Recognition of a strand-and-loop face on an IrrE N-terminal-like domain

The most distinctive feature of this site is a phenylalanine on a loop, its aromatic ring open to a partner beside a strand-rich surface that mixes greasy side chains with charged ones. The target is an IrrE N-terminal-like domain-containing protein from Alkalihalobacillus, and the binder is a small helical protein of 68 residues. Structures and outcomes alike are computed, not measured: every effect on binding described here is a prediction from a structure prediction model, presumably a reasonable guess, and none has been tested in the laboratory.

Target sequence: MRFSTYRDMECSQLFKEHGIVQVKDLTIENISHIFSTHIEYINGPSKFIGDEHFAIIYLDQSKSYFEQRYDFFHELSHVLKHTGDQRYLPESFVKLQEEQANWYTLYFSMPRHIFEPEVMKNQSIDYLVDQFEIPEKFVRRRFELIQNERNRQEFQYKMQQEEKNRRKKSLKSSEDLYDSTKQMLQQLSKQVGEEKLNYEIKRLL

Starting binder sequence: MSELEKKLMEFKRKIEEGRGVSSEELEEFIRIVARFLYENPDNEEAEPLIKAGYRAYKMLRKIEEKSS

In silico complex, binder last:
Amino acid sequence: MRFSTYRDMECSQLFKEHGIVQVKDLTIENISHIFSTHIEYINGPSKFIGDEHFAIIYLDQSKSYFEQRYDFFHELSHVLKHTGDQRYLPESFVKLQEEQANWYTLYFSMPRHIFEPEVMKNQSIDYLVDQFEIPEKFVRRRFELIQNERNRQEFQYKMQQEEKNRRKKSLKSSEDLYDSTKQMLQQLSKQVGEEKLNYEIKRLL
Amino acid sequence: MSELEKKLMEFKRKIEEGRGVSSEELEEFIRIVARFLYENPDNEEAEPLIKAGYRAYKMLRKIEEKSS
């Protein structure tokens, strides 16, 4: 499963609808109250039992506070996204559900409408870790996702301005328009690296 | 009768009477059932019990908050 702007914004909207709009709203206590979950700290692996109407989230008490917060959002992603009964599911389907949960954990622990403004205030990873109290490796990943999307938006804006300029000059030939657009896409692919943009850009080419 | 079943009967009776059960008592019941379920995830009887307890807890908390 890949990053999805649609799902990211959907998770952000869900939180906004429940009044979760500031970093201070992201406490385990507040979120668990809002989504009707009971939190139990236990000596053992984190997990959940239940559904979106009521669930129990178990948190491994041996982990650090930051790790427990990330575990909480991981189990919450299962509660909110209706994972099925895994006892009777094929291993490949269970793996897919865990990959989806990994993405939703990023979307819920560092919601777009809260995280992006904090990035605009201060781009230091240490600052963001301090604000969100999430392990650094996940904060770095979330930061990279935001920056990659901004790069894509900047590229789209440049392409739209190129189109407007060509229309103003009257059409000379379709070859000029095609070549310029292709060159721009090739340059962007080199700058960002093929892995980070491969799927979306290659589909256009 | 298991400790869980005994505790359930006690709280069910108190809830039906509408008095003598605090939000703290319900929270303790929920904790007991939750810990039991961690060790016994396939128990079909415990999950409905904790759901009922949680609904009662939320209702009682709302009543207590309005009274303050």
């Amino acid at each position: 499963m890949r990053f999805s702007t649609y799902r990211d914004m959907e998770c952000s909207q869900l939180f906004k609808e429940h009044g979760i709009v500031q970093v201070k709203d992201l406490t385990i206590e507040n979120i668990s109250h809002i989504f009707s979950t009971h939190i139990e700290y236990i000596n053992g692996p984190s997990k959940f039992i239940g559904d979106e109407h009521f669930a129990i989230i178990y948190l491994d008490q041996s982990k650090s506070y930051f790790e427990q917060r990330y575990d909480f959002f991981h189990e919450l992603s299962h509660v909110l996204k209706h994972t099925g009964d895994q006892r009777y599911l094929p291993e490949s389907f269970v793996k897919l559900q865990e990959e989806q949960a990994n993405w939703y954990t990023l979307y819920f622990s560092m919601p777009r409408h809260i995280f992006e403004p904090e990035v605009m205030k201060n781009q230091s990873i240490d600052y963001l870790v301090d604000q969100f109290e999430i392990p650094e490796k996940f904060v770095r990943r979330r930061f990279e996702l935001i920056q990659n999307e901004r790069n894509r938006q900047e590229f789209q804006y440049k392409m739209q301005q190129e189109e407007k300029n060509r229309r103003k000059k009257s059409l000379k030939s379709s070859e000029d328009l095609y070549d310029s657009t292709k060159q721009m896409l090739q340059q962007l692919s080199k700058q960002v690296g093929e892995e980070k943009l491969n799927y979306e850009i290659k589909r256009l080419l | 009768m298991s400790e869980l079943e005994k505790k359930l009967m006690e709280f069910k009776r108190k809830i039906e009477e509408g008095r003598g059960v605090s939000s703290e008592e319900l929270e303790e019941f929920i904790r007991i059932v939750a810990r039991f379920l961690y060790e016994n995830p396939d128990n079909e009887e415990a999950e409905p019990l904790i759901k009922a307890g949680y609904r009662a807890y939320k209702m009682l908390r709302k009543i207590e908050e309005k009274s303050s």

The exposed ring is target F54. Around it lie target strand residues I42, I49, I56 and Y58, with the acidic E40 and the basic K47 and R87 also within the binder's reach. The starting binder meets this surface with two helices. From helix 2, I30 rests against H38, R31 and R35 against E40, A34 against I56, and Y38 among I42, G44, K47 and Y58. From helix 3, I50, K51 and Y54 gather around F54.

The first variant carries two substitutions, E3P and R35K. Binder E3, on helix 1, has no steady contact with the target. Binder R35, on helix 2, lies against target E40, forms a salt bridge with it, and hydrogen-bonds through its side chain to the backbone of Y41. The variant ranks far worse than the starting design, which remains the best design so far. The model no longer places either residue reliably. Lysine keeps the positive charge, so loss of charge is not the explanation; proline may disturb helix 1, but the pair leaves the cause open.

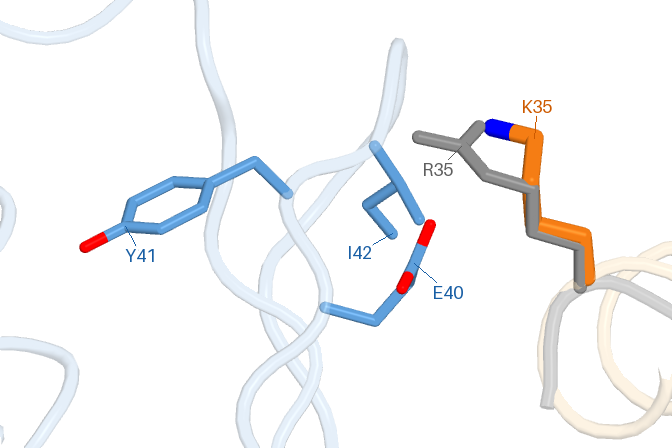
Close-up of R35K near target E40, Y41 and I42, with the old side chain gray, the new one orange and the target's residues blue. These views use one predicted model apiece and draw its polar contacts as dashes; a bond that most other predictions lack is treated as absent in the text.

The next variant combines I30L and Y38A, both on helix 2. Binder I30 sits against target H38. Binder Y38 does much more: its ring lies among I42, G44, K47 and Y58, its side chain hydrogen-bonds to the backbone of P45, and its own backbone bonds to K47. This variant also ranks far worse, and the starting design stays in place. No dependable pose remains for either residue. Alanine has neither ring nor hydroxyl, which probably matters more than the mild change from isoleucine to leucine, though the two are not separated.

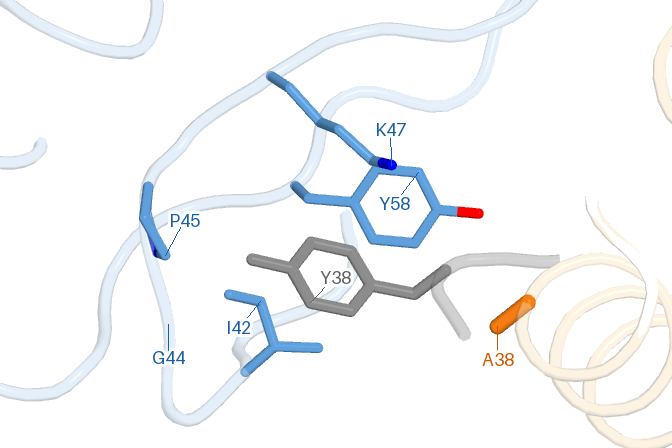
Close-up of Y38A, laid onto the earlier design's pose, with target I42, G44, P45, K47 and Y58.

D42Y and Y54I come together next. Binder D42, on a loop, only grazes target R87, while Y54, on helix 3, lies against S36 and F54. The variant ranks about the same, so the starting design is kept. The new Y42 hydrogen-bonds to the backbone of R87 and rests on R87 and Y88, I54 keeps only light contact with H38 and F54, and binder L37 now settles on I49. Perhaps the contact gained on the loop offsets the contact lost on the helix.

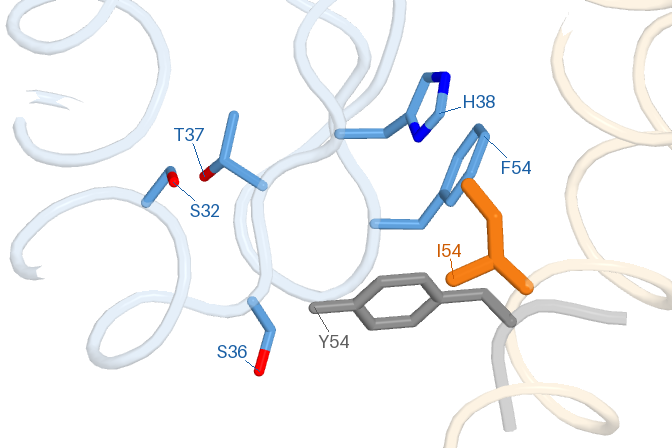
Close-up of Y54I with target S32, S36, T37, H38 and F54.

Y54 changes again in a variant with V21F and Y54F. Binder V21 sits on a loop without steady target contact; Y54 has the same neighbors as before, S36 and F54. The variant ranks far worse than the starting design, which is retained, and the predicted placement of both residues becomes unreliable. Phenylalanine keeps the ring and drops only the hydroxyl. Since isoleucine, which also lacks a hydroxyl, holds its rank in another pairing, that loss alone is a weak explanation, and the contacts do not settle the matter.

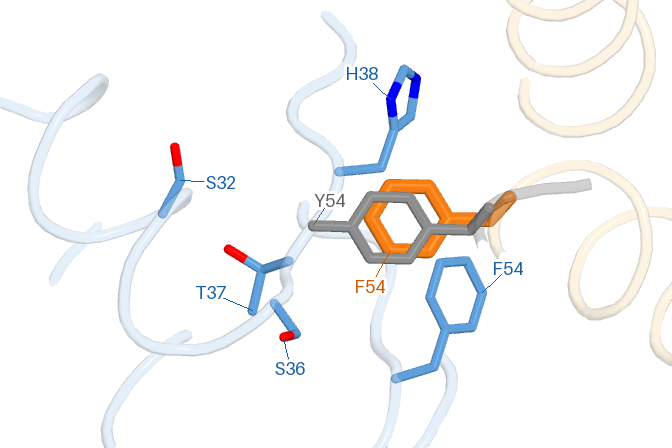
Close-up of Y54F with target S32, S36, T37, H38 and F54.

R35K returns, now beside L37F. Binder R35 again starts with its salt bridge to E40 and its bond to the backbone of Y41, and L37, also on helix 2, lightly touches I49, I56 and Y58. Compared with the starting design, the pair ranks far worse and is not carried forward. Neither new side chain has a trustworthy position. The larger ring at 37 may crowd the helix against the target, but R35K could equally contribute.

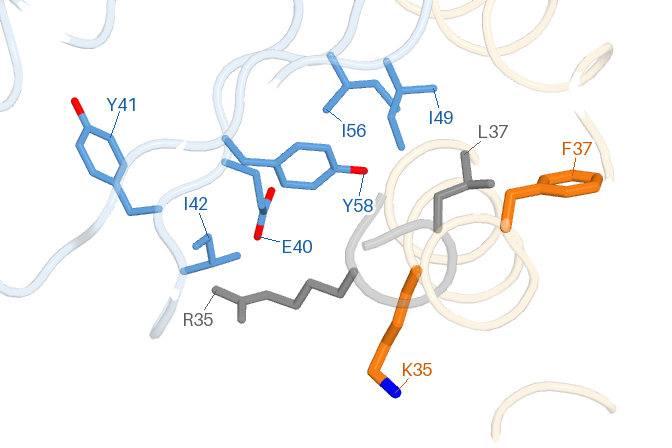
Close-up of R35K and L37F, laid onto the earlier design's pose, with target E40, Y41, I42, I49, I56 and Y58.

The following variant pairs R31K with L37Y. Binder R31, on helix 2, lies against target E40, and L37 has the same light contacts with I49, I56 and Y58. The outcome is a far worse rank, leaving the starting design as the reference, and the model is unsure where either residue goes. R31K preserves charge, so the added bulk at 37 is a plausible culprit, yet this pair cannot prove it.

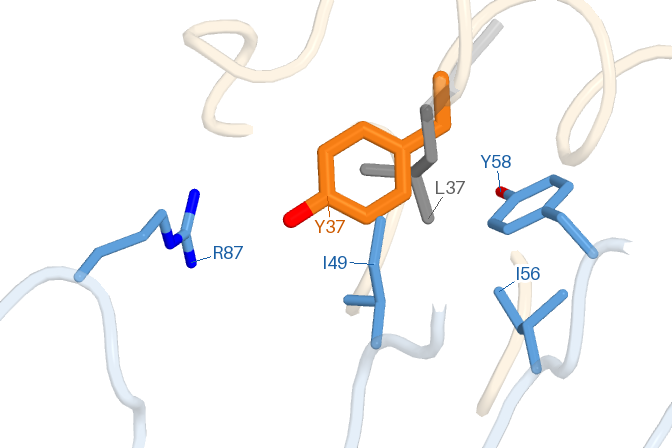
Close-up of L37Y with target I49, I56, Y58 and R87.

Two tyrosines lose their hydroxyls in the variant Y38F, Y54F. Binder Y38 uses its side chain to reach the backbone of P45 while its ring sits among I42, G44, K47 and Y58; Y54 lies on S36 and F54. This variant, too, ranks far worse, and the starting design still leads. Confidence in both placements is gone. Phenylalanine at 38 cannot make the hydrogen bond to P45, which may be part of the cost, with Y54F a possible second part.

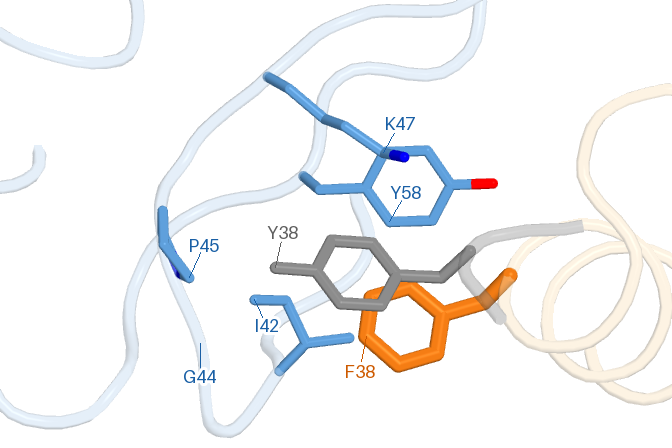
Close-up of Y38F, laid onto the earlier design's pose, with target I42, G44, P45, K47 and Y58.

Y38E and K58Y are tried together. Binder Y38 has the contacts just described, including target K47, and K58, on helix 3, brushes S36. Although glutamate could in principle attract K47, the variant ranks far worse and the starting design is kept. No reliable interface is predicted for either residue. A charged, nonaromatic side chain probably suits the ring's place poorly, but the share owed to K58Y is unknown.

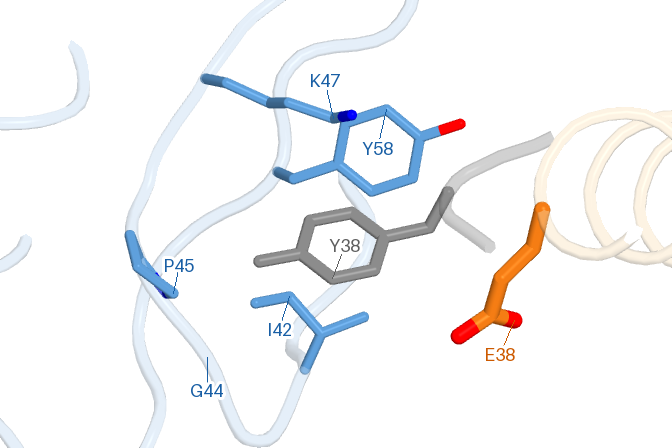
Close-up of Y38E, laid onto the earlier design's pose, with target I42, G44, P45, K47 and Y58.

A single substitution follows, F29I. Binder F29 is on helix 2 but has no steady contact with the target. The variant ranks worse than the starting design, which stays. I29 makes no steady contact either, so the interface does not explain the result; the lost aromatic ring may instead weaken packing within the binder itself.

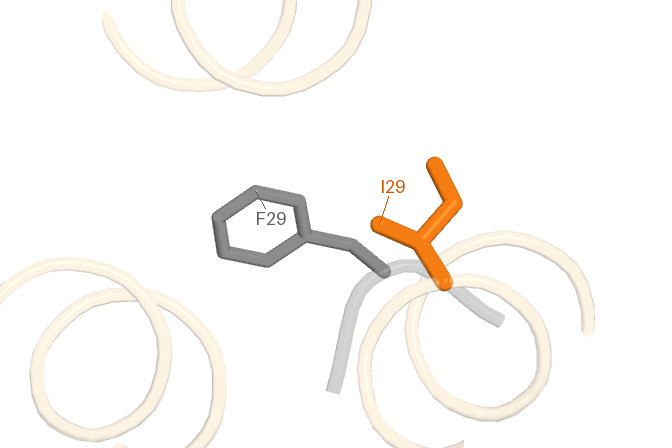
Close-up of F29I, where no target residue is close enough to be drawn.

A34Q is also tried alone. Binder A34 is a small residue on helix 2, set against target I56, with its backbone hydrogen-bonded to Y58. The longer, polar glutamine ranks far worse, and the starting design holds its place. The model cannot position Q34 with confidence. Here the effect belongs to one substitution, and the likely reason is size: there seems to be little room between this part of the helix and the target.

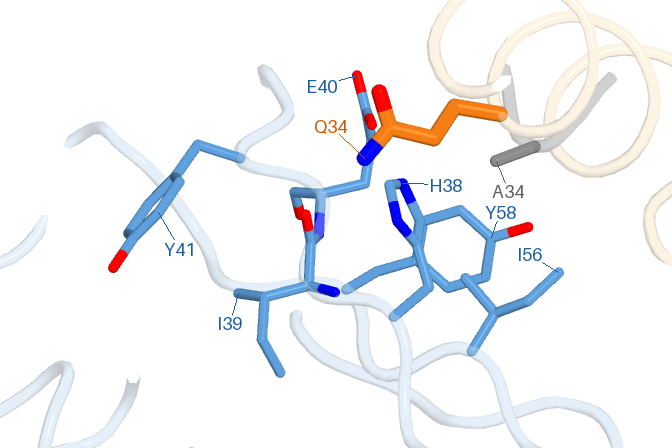
Close-up of A34Q, laid onto the earlier design's pose, with target H38, I39, E40, Y41, I56 and Y58.

Y38R comes with I50L. Binder Y38 again begins beside K47 with its ring contacts intact, and I50, on helix 3, lies against F54 and I56. The pair ranks far worse, so the starting design continues as the best, and both residues lose their confident placement. Arginine gives up the tyrosine ring and brings positive charge near K47, a likely disadvantage; I50L is a gentler change but is not cleared.

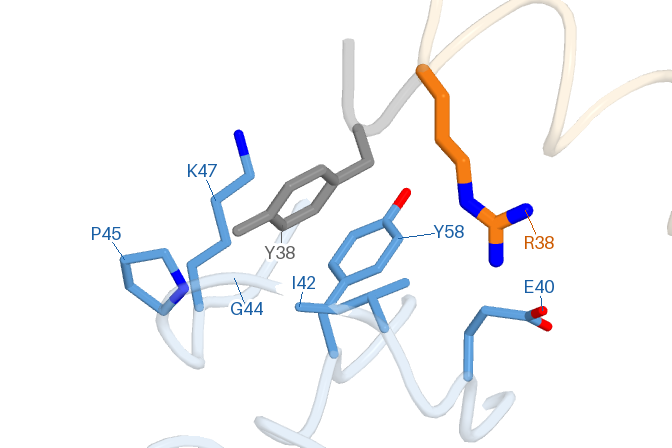
Close-up of Y38R, laid onto the earlier design's pose, with target E40, I42, G44, P45, K47 and Y58.

K58R stands alone. Binder K58 only brushes target S36 from helix 3. The arginine variant ranks better than the starting design and becomes the best design so far. R58 now rests against H33 and hydrogen-bonds both to its side chain and to its backbone, while A34 gains contact with E40. Arginine's larger polar head, able to form several hydrogen bonds, probably accounts for the better predicted binding.

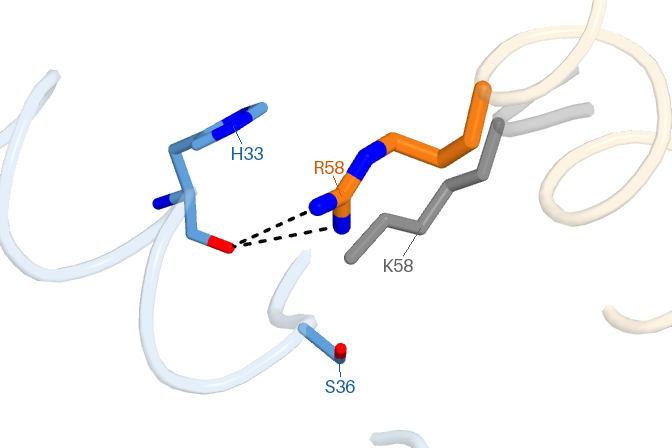
Close-up of K58R with target H33 and S36.

Built on K58R, the next variant adds R35T and E47F. Binder R35 holds its salt bridge to E40 and its bond to the backbone of Y41; E47, on helix 3, forms a salt bridge with R87. Despite giving up both salt bridges, the variant ranks better and becomes the best design so far. T35 only skims E40 and I42, whereas F47 covers I49, G50, F54 and I56. Binder P41 gains contact with R87, and A34 loses its contact with I56. The greasy surface offered to F47 is a likely source of the gain, but the pair does not show what R35T contributes.

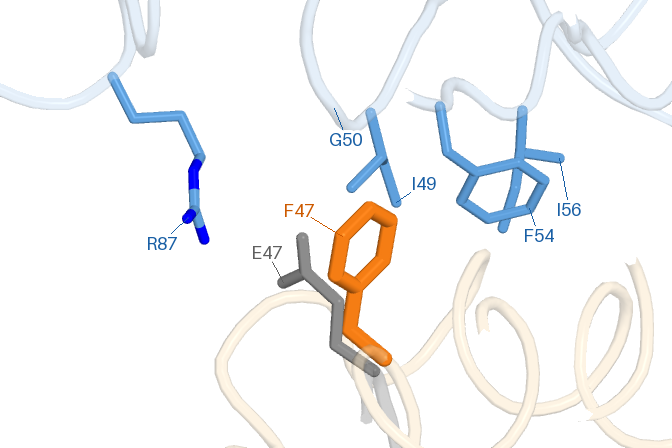
Close-up of E47F with target I49, G50, F54, I56 and R87.

On this new background, A34S is joined by I50V. Binder A34 now lies against E40 and keeps its backbone bond to Y58; I50 rests on F54 and I56. The variant ranks about the same, and the best design so far is unchanged. S34 keeps the backbone bond but not the contact with E40, and V50 still meets F54 and I56. Elsewhere, L37 gains I49 and both F47 and K51 gain D51, while Y38 loses its backbone bond to K47 and P41 its contact with R87. Both new side chains are close in size to the old ones, which may be why the rank barely moves.

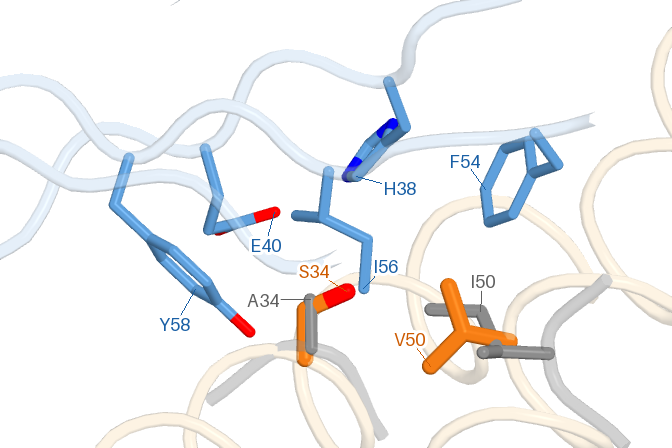
Close-up of A34S and I50V with target H38, E40, F54, I56 and Y58.

F47A then tests one position by itself. Binder F47 covers I49, G50, F54 and I56. Without the ring, the variant ranks worse, and the best design so far keeps F47. A47 has no steady contact with the target. The loss of nonpolar contact is the natural explanation, and it supports a real share for F47 in the earlier predicted gain.

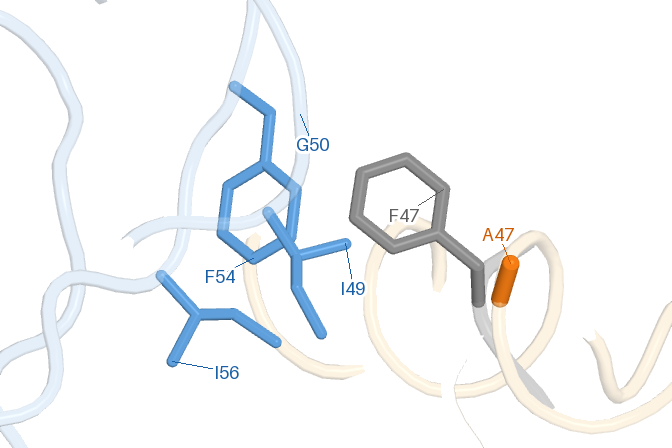
Close-up of F47A with target I49, G50, F54 and I56.

I15V is a small trim on helix 1, where binder I15 has no steady target contact. It ranks about the same, so the best design so far stands. V15 makes no steady contact either, and the two side chains are alike in shape and greasiness, so a near-neutral result is unsurprising.

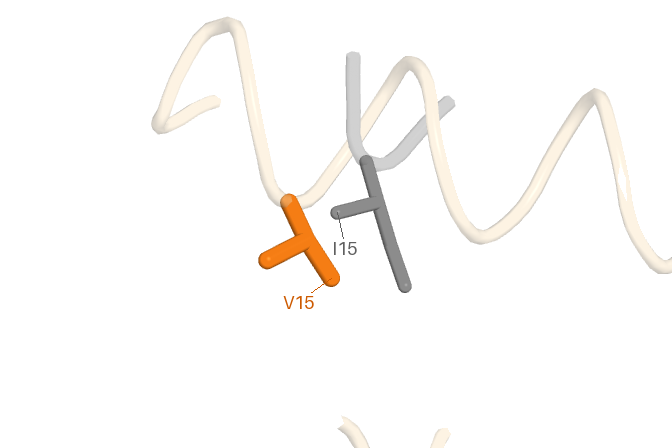
Close-up of I15V, where no target residue is close enough to be drawn.

The best design overall is the one carrying K58R, R35T and E47F, and it ranks far better than the starting design.

Final binder sequence: MSELEKKLMEFKRKIEEGRGVSSEELEEFIRIVATFLYENPDNEEAFPLIKAGYRAYRMLRKIEEKSS

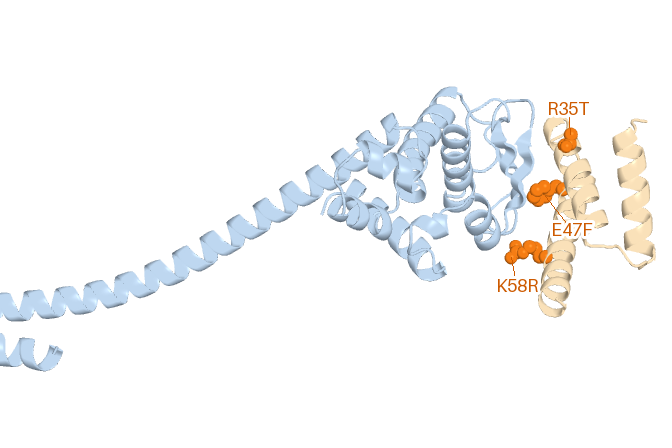
The whole final complex, with the target pale blue, the binder pale orange, and the side chains that differ from the start shown as orange spheres.

In its confident predicted interface, binder Y38 sits among target I42, G44, K47 and Y58; F47, I50, K51 and Y54 gather at F54; and R58 holds H33. At the loop, D42 forms a salt bridge with R87 and a hydrogen bond with Y88, though it also sits near the like-charged D85.

What this target wants, as far as the predictions favor anything, is a nonpolar surface around F54, I49 and I56. Binder position 47 favors a large aromatic side chain, the clearest lesson there because F47A ranks worse alone. Position 50 suits a branched nonpolar residue: isoleucine serves, and valine appears tolerated. Position 58 favors arginine, which reaches H33. Position 34 should stay small, since glutamine alone ranks far worse while serine is tolerated in a pair. Position 38 is best left as tyrosine; alanine, phenylalanine, glutamate and arginine all rank far worse there, though always with a partner substitution. Enlarging L37 to an aromatic residue looks risky, with the same reservation.

Position 35 teaches caution. Its salt bridge to E40 looks valuable, yet the best design does without it, while lysine appears only in pairs that rank far worse. Position 54 is also unsettled, with isoleucine tolerated in one pair and phenylalanine present in two poor ones, so keeping tyrosine is the safer choice. Finally, a residue that never touches the target, such as F29, can still matter, and is best not changed casually.